Scientist: The target is a VOC family protein from Actinomycetota: MAVRRIMPYHESLDFEATRTFYTRVLGLEEASFGGGYIGFGSGQAQVVFAPPGVEPVLPDMGVDVDSREAVDAAHSEAVRAGHEVIYGPVDEPWGVRRFFVRDPHGVVISVLAHD

The starting nanobody, numbered sequentially like the target, is: QVQLAESGGGLVQPGGSLRLSCSASGGDEPIYANGWYRQAPGKQRELVASISEAGGGYTNYADSVKGRFTISRDNVEKRVYLEMNNLKPEDTAVYYCNAVTSYNEYWGQGTQVTVSS

Here is the predicted structure of the unmutated complex.
């Protein structure tokens, strides 16, 4: 399993205000992420925002891995080790496979792969 | 550009029902989520109900409307509905529909709902 990137996730109540801050103050480039998320990044450094109510639980961060098989392997290990799987694994209509898991510190992690 | 238009608002007595409709036109962008928000005079706009693509269709409701309101989506007709039952005076507000795409959040112009004797 290769991790492509790790992304903090946050909620946005105002996409334009978020866009203005992250592009003007931080100089990040806007990127599309599908699933109703808006992202800002520079190379592999990225942050991702979602509107309220679109996730059963909004993750604190995403871990983008290189294959659907890697998502399933991480899920199998999480179950074997007794970690709380909150959601999925599921193939989302926008072309990712993902599941959400809570780490030992209470952090909610989305483990995902793109097609 | 996605364009949204609400309809179905009006004046209704307490305990009554309304069905709001939101049509989407224009643009080729996939819509990943839709929501209904409301704003009463002097208050901040609040989420009332949402429906998203997560898991093939996830719905969420504000606590104040659970059991009384139902959001639904017709992907063929490109419409989003809010069925509002057992309406109360505190439901009085301008209701806005919303659509979330890959880059943008789009809003309708709003439709007034007034619950009064």
């Amino acid at each position: 399993m290769a991790v492509r990137r790790i992304m903090p996730y946050h909620e946005s109540l105002d996409f334009e205000a978020t866009r203005t801050f992250y592009t003007r103050v931080l100089g990040l480039e806007e990127a599309s992420f599908g699933g109703g998320y808006i992202g800002f990044g520079s190379g592999q450094a990225q942050v991702v925002f979602a509107p309220p109510g679109v996730e059963p639980v909004l993750p604190d961060m995403g871990v983008d891995v290189d294959s659907r098989e890697a998502v399933d392997a991480a899920h199998s290990e999480a179950v074997r080790a007794g970690h709380e799987v909150i959601y999925g694994p599921v193939d989302e209509p926008w072309g990712v496979r993902r599941f959400f898991v809570r780490d030992p510190h209470g952090v909610v992690i989305s483990v995902l792969a793109h097609d | 550009q996605v364009q949204l238009a609400e309809s179905g608002g009006g004046l209704v007595q307490p305990g009554g029902s309304l069905r709001l409709s939101c049509s989407a036109s224009g643009g080729d962008e996939p819509i990943y989520a839709n929501g209904w928000y409301r704003q009463a005079p002097g208050k901040q706009r609040e989420l009332v109900a949402s429906i998203s693509e997560a898991g093939g269709g996830y719905t969420n409701y504000a606590d104040s409307v659970k059991g009384r309101f139902t959001i639904s989506r017709d992907n063929v007709e490109k419409r989003v509905y809010l069925e509002m039952n057992n309406l109360k005076p505190e439901d009085t507000a301008v209701y806005y529909c919303n659509a979330v795409t890959s880059y943008n959040e789009y809003w309708g112009q709003g439709t007034q709902v007034t619950v009064s004797s």

Colleague: All structures and binding outcomes here are computed predictions, not measurements.

Scientist: The binder's Y103, in CDR3, lies against target E30, A31 and S32, and its backbone hydrogen-bonds to target R19. Does Y103M strengthen the hold?

Colleague: No, predicted binding stays roughly where it was, so the starting design remains the incumbent. Methionine keeps everything but the A31 contact, suggesting the ring is dispensable.

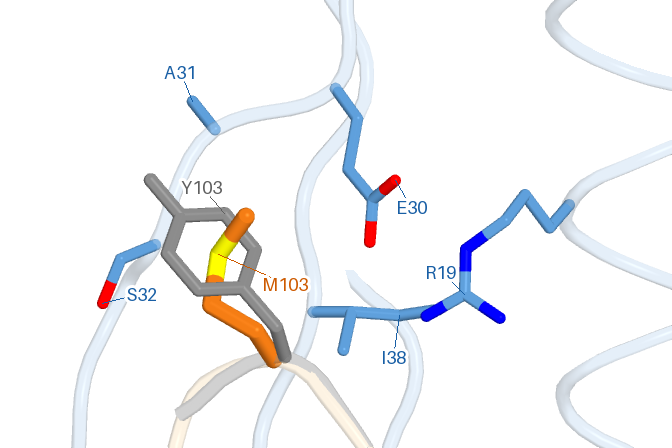
Y103M beside target R19, E30, A31 and S32, with the old side chain gray, the new one orange and target residues blue. The close-ups each come from a single predicted structure, whose polar contacts are dashed; the description keeps to bonds found in a majority of the models.

Scientist: In CDR2, S50 hydrogen-bonds to the backbone of target G53. How would S50G change the interaction?

Colleague: It would weaken it, by prediction. Glycine has no hydroxyl to make that bond, which probably helps hold the binder in place: contacts of binder Y32 and Y103 slip too.

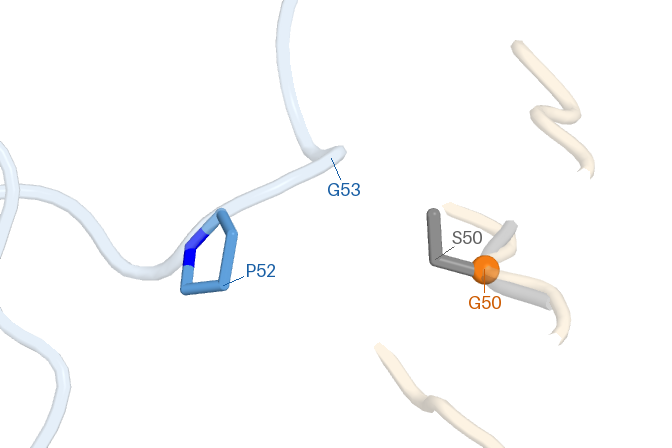
S50G near target P52 and G53.

Scientist: Y32, in CDR1, rests against target G34, G35, G36 and W94. Any penalty from Y32F?

Colleague: None is predicted, and no bonus either, so tyrosine stays. Phenylalanine keeps all but G34, so the hydroxyl seems to add little.

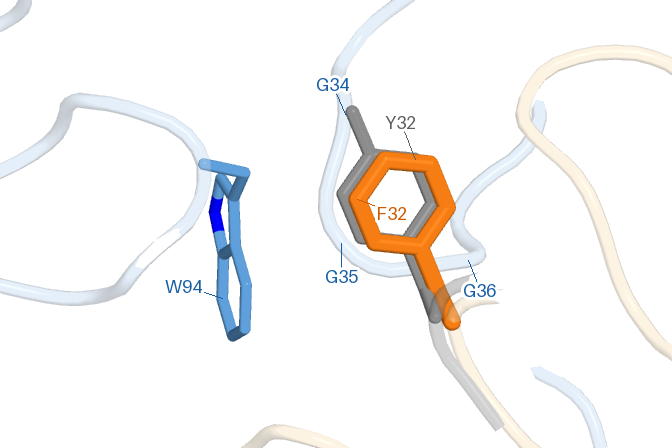
Y32F with target G34, G35, G36 and W94.

Scientist: A33 in CDR1 contacts target V54, and T101 in CDR3 grazes target G36. Is A33Y/T101S going to bind worse?

Colleague: No, it's predicted to bind better, and it becomes the incumbent. Y33 spans target P51 and V54 and hydrogen-bonds to the backbone of P52, while S101 only brushes target Y37 and I38. Tyrosine suits a stretch offering greasy side chains and exposed backbone, though this pair can't separate the mutations.

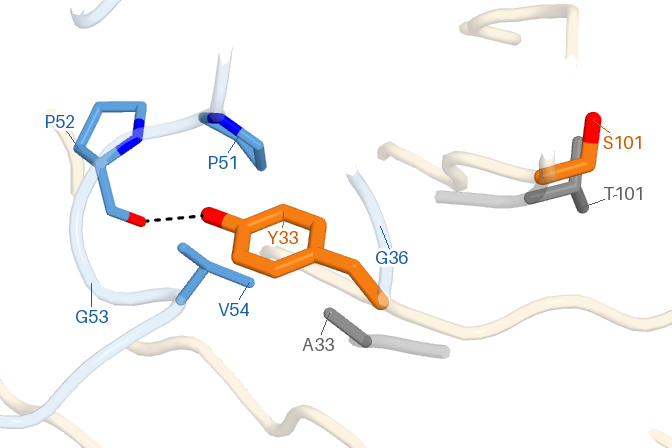
A33Y/T101S with target G36, P51, P52, G53 and V54.

Scientist: G56, in CDR2, skims target E92 and P93, and S101 has those light contacts. Is G56V/S101L harmful or helpful?

Colleague: Harmful, apparently, in the prediction. Neither new side chain settles against the target. Their bulk may disturb the loops, but the contacts don't explain the loss.

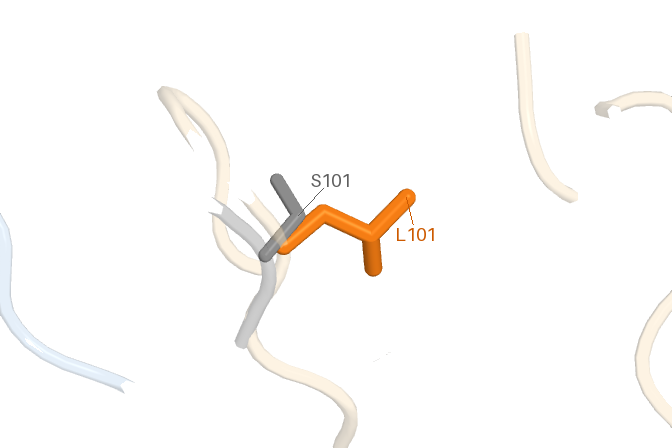
S101L, with no target residue close enough to draw.

Scientist: Back to Y33, on target P51, P52 and V54. Does Y33S strengthen binding?

Colleague: No, predicted binding gets weaker. Serine hardly reaches P51 and V54 and loses the P52 bond. A hydroxyl apparently needs the ring to carry it that far.

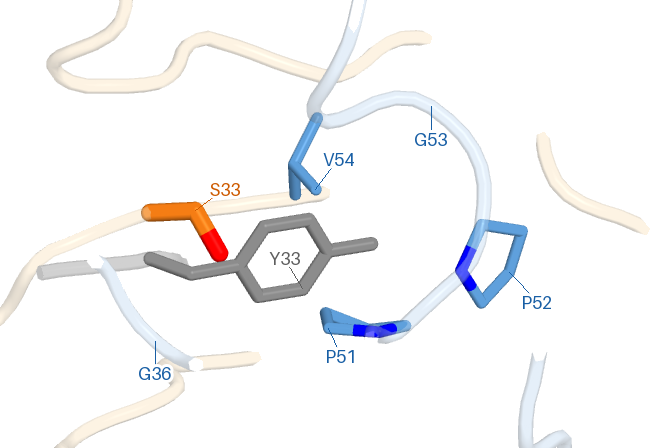
Y33S with target P51, P52, G53 and V54.

Scientist: In CDR2, S52 touches target V54 and bonds to its backbone, while the backbone of G55 bonds to target Y87 and E92. How would changing both along with Y33, in Y33F/S52N/G55L, affect things?

Colleague: It would weaken predicted binding greatly, leaving no reliable placement to read contacts from. Phenylalanine lacks the hydroxyl, and the other changes could crowd a close backbone fit, but I can't apportion blame.

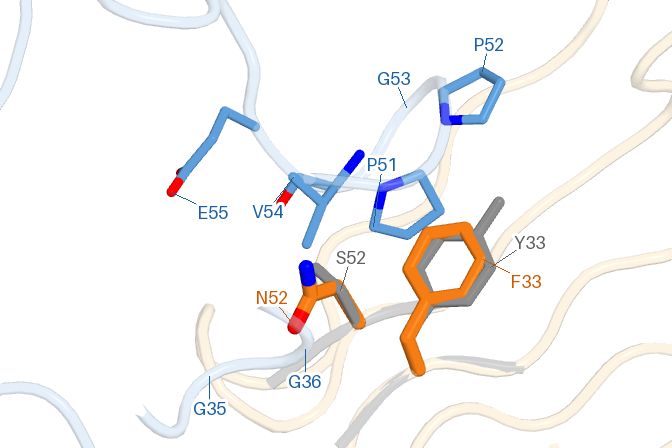
Y33F and S52N laid onto the earlier design's pose, near target P51, P52, V54 and E55.

Scientist: Y33 and S50 both bond to the target's P51–V54 loop, and S101 sits at the fringe. Any penalty from Y33R/S50Y/S101D?

Colleague: Yes, a large predicted penalty, and the binder's position becomes uncertain. Charge and extra bulk may suit that snug, uncharged stretch poorly, though any of the mutations could be responsible.

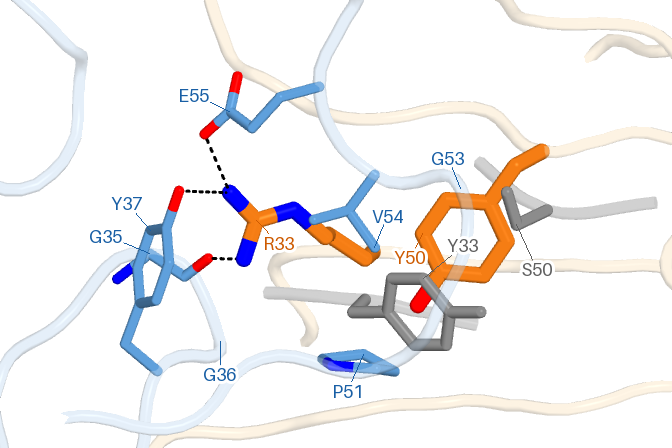
Y33R and S50Y near target G36, P51, G53 and V54.

Scientist: Y33 still holds that loop, and Y103 meets target R19 and S32. Is Y33L/Y103A going to bind worse?

Colleague: Yes, far worse by prediction, again without a trustworthy arrangement. I suspect leucine, which can't make the P52 bond, but it isn't tested alone.

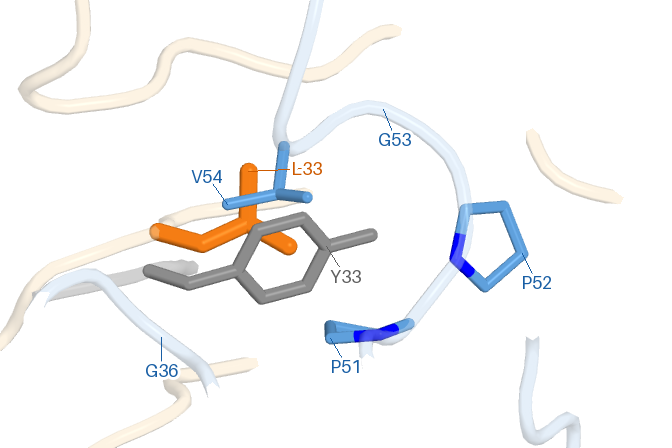
Y33L near target P51, P52, G53 and V54.

Scientist: And Y33V by itself, against the same target P51, P52 and V54: harmful or helpful?

Colleague: Very harmful, the prediction says. Valine retains only V54, and binder Y32 loses target W94. With the serine result, this suggests the position needs tyrosine's reach, although the contacts don't explain why valine fares worse than serine.

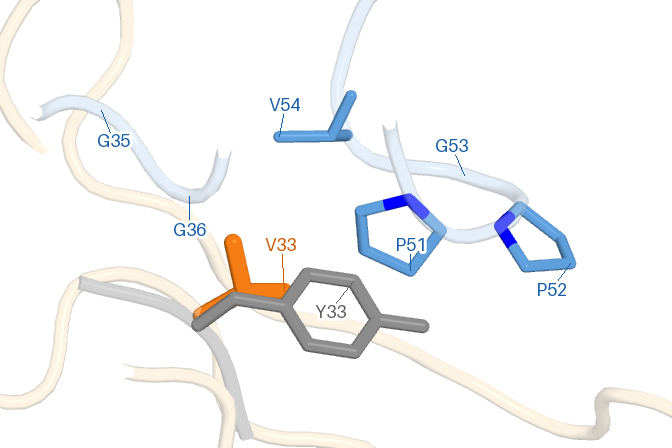
Y33V with target G36, P51, P52 and V54.

Scientist: E53, in CDR2, leans on target W94. Does E53I strengthen the hold?

Colleague: Yes, it strengthens predicted binding, giving a new incumbent. Isoleucine contacts both target P93 and W94, and binder Y33 now nestles against target P52. Those nonpolar rings probably prefer a hydrocarbon neighbor to a carboxylate, which is costly to shield from water.

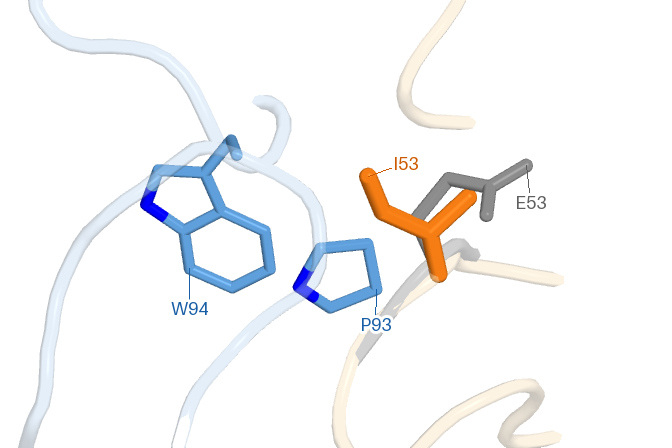
E53I beside target P93 and W94.

Scientist: A54, in CDR2, loosely borders target V54, E55, Y87, E92, W94 and R98. E105, in CDR3, lies against target F15. How would A54T/E105M change the interaction?

Colleague: It's predicted to strengthen it, and both mutations carry forward. T54 hydrogen-bonds to target E55 and the V54 backbone, and touches Y87. M105 lies among target L13, F15 and P51, and the binder's framework Y37 gains L13, though some contacts around target P93 and W94 lapse. A small polar group fits the first site and a flexible greasy one the second, so either or both may help.

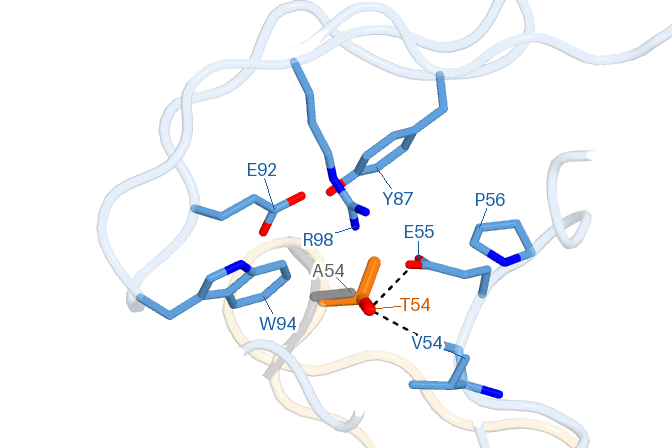
A54T among target V54, E55, Y87, E92, W94 and R98.

Scientist: E29, in CDR1, makes no lasting contact, while Y103 meets target R19, E30 and S32. Any penalty from E29K/Y103G?

Colleague: None predicted, and no bonus, so the incumbent stands. K29 also stays clear of the target. G103 loses E30 and S32 but keeps the backbone bond to R19, which binder N104 now bonds to as well. Backbone seems to matter more than side chain at 103.

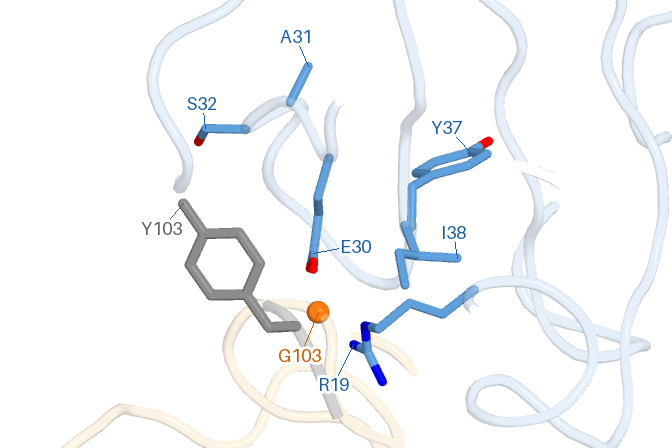
Y103G near target R19, E30, A31 and S32.

Scientist: Y58, in CDR2, covers target E55 and P56, and M105 occupies the L13, F15 and P51 patch. Is Y58L/M105R going to bind worse?

Colleague: Yes, it's predicted to be far worse, and the binder docks differently. L58 lands on target L13 and F15. R105 forms a salt bridge with target E55 and touches P56 and Y87, but sits near the like-charged R98. Arginine probably can't be accommodated in the greasy patch, though losing the ring at 58 may contribute.

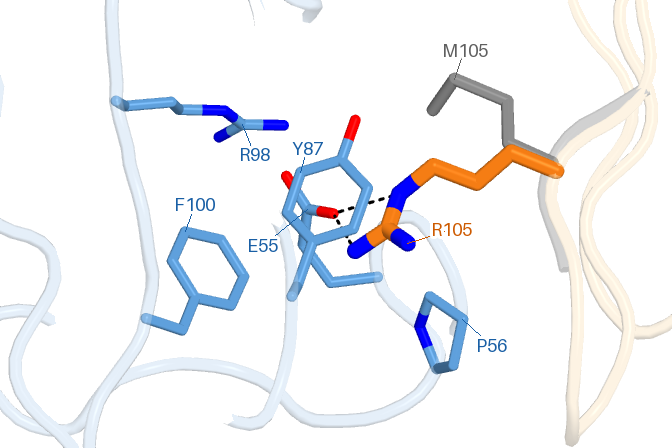
M105R, with the old binder laid onto the new pose, near target E55, P56, Y87 and R98.

Scientist: T54 bonds to target V54 and E55, Y103 is as before, and N104 in CDR3 grazes target F15 and R19. Is T54P/Y103G/N104D harmful or helpful?

Colleague: Harmful, according to the prediction. G103 keeps its bond and D104 gains a salt bridge with R19, but P54 merely rests against E55. Since Y103G was tolerated earlier, proline's lost hydrogen bonds are a plausible cause, though aspartate isn't cleared.

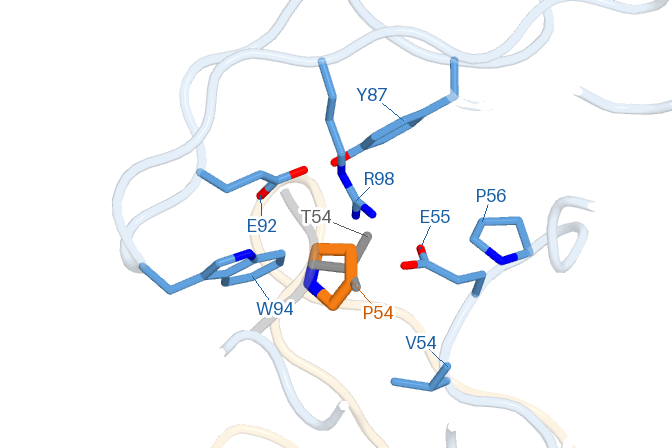
T54P among target V54, E55, P56 and Y87.

Scientist: S50 bonds to target G53, and Y103 still meets R19, E30 and S32. Does S50Y/Y103A strengthen binding?

Colleague: No, predicted binding gets much weaker. A103 keeps the R19 bond. Y50 presses against target G53 and V54 without serine's bond, while binder Y33 loses target P51 and its P52 bond, and framework L47 loses P52. The ring likely pushes its neighbors off that loop.

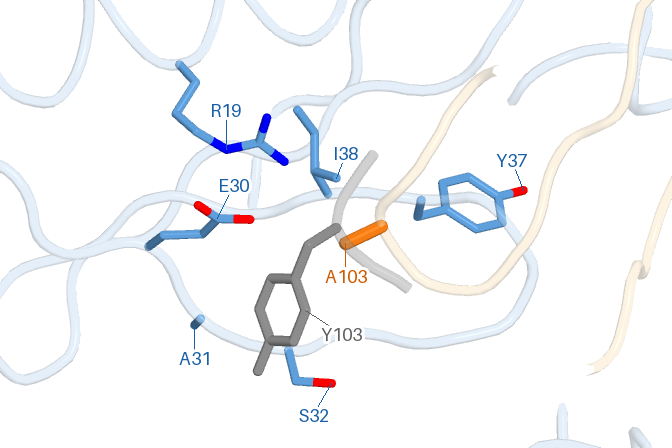
Y103A near target R19, E30, A31 and S32.

Scientist: I31, in CDR1, has no stable contact, S102 in CDR3 brushes target S32 and Y37, and Y103 retains those same partners. How would I31F/S102T/Y103G change the interaction?

Colleague: It would strengthen it, by prediction, and this candidate becomes the incumbent. F31 stays off the target, T102 skims S32, and G103 keeps the R19 bond. Framework W107 gains a hydrogen bond to the backbone of target L13. CDR3 may settle differently, but the mutated residues' own contacts don't explain the gain.

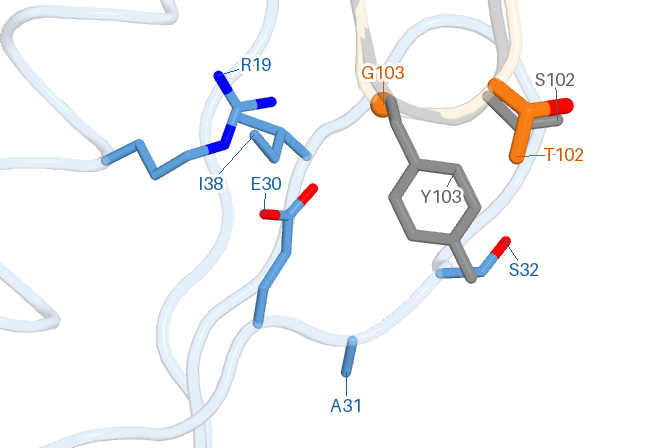
Y103G and S102T near target R19, E30, A31 and S32.

Scientist: Which design is best overall?

Colleague: That last candidate, with a confidently modelled interface and far better predicted binding than the start. It carries I31F/A33Y/E53I/A54T/T101S/S102T/Y103G/E105M: QVQLAESGGGLVQPGGSLRLSCSASGGDEPFYYNGWYRQAPGKQRELVASISITGGGYTNYADSVKGRFTISRDNVEKRVYLEMNNLKPEDTAVYYCNAVSTGNMYWGQGTQVTVSS

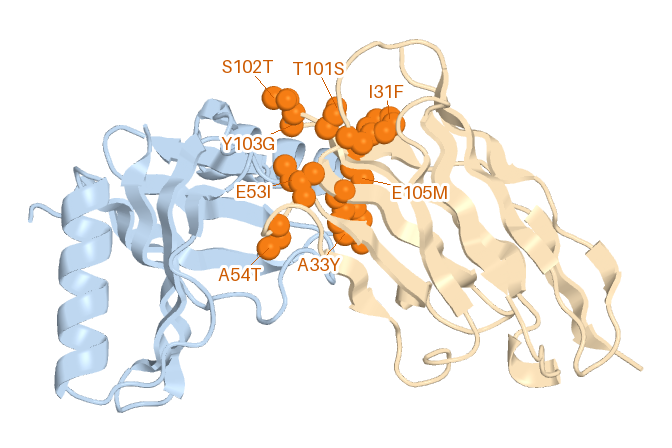
The final complex, target pale blue and binder pale orange, with side chains that differ from the start as orange spheres.

Scientist: So what does this target want from a binder?

Colleague: The predictions favor a close grip on the target's P51–P56 loop: tyrosine at binder position 33 for reach and hydrogen bonding, small hydroxyl side chains at 50, 52 and 54, and the ring at 58. They favor nonpolar residues at 53, against target P93 and W94, and at 105, against target L13, F15 and P51. Binder G55 bonds through its backbone, as does position 103, whose side chain can vary. Position 32 accepts tyrosine or phenylalanine.

They disfavor shrinking Y33 or stripping S50 of its hydroxyl. On evidence from combined mutations, they also disfavor bulk at 50, 55 or 56, proline at 54 and arginine at 105. A new salt bridge doesn't appear to make up for a disrupted fit.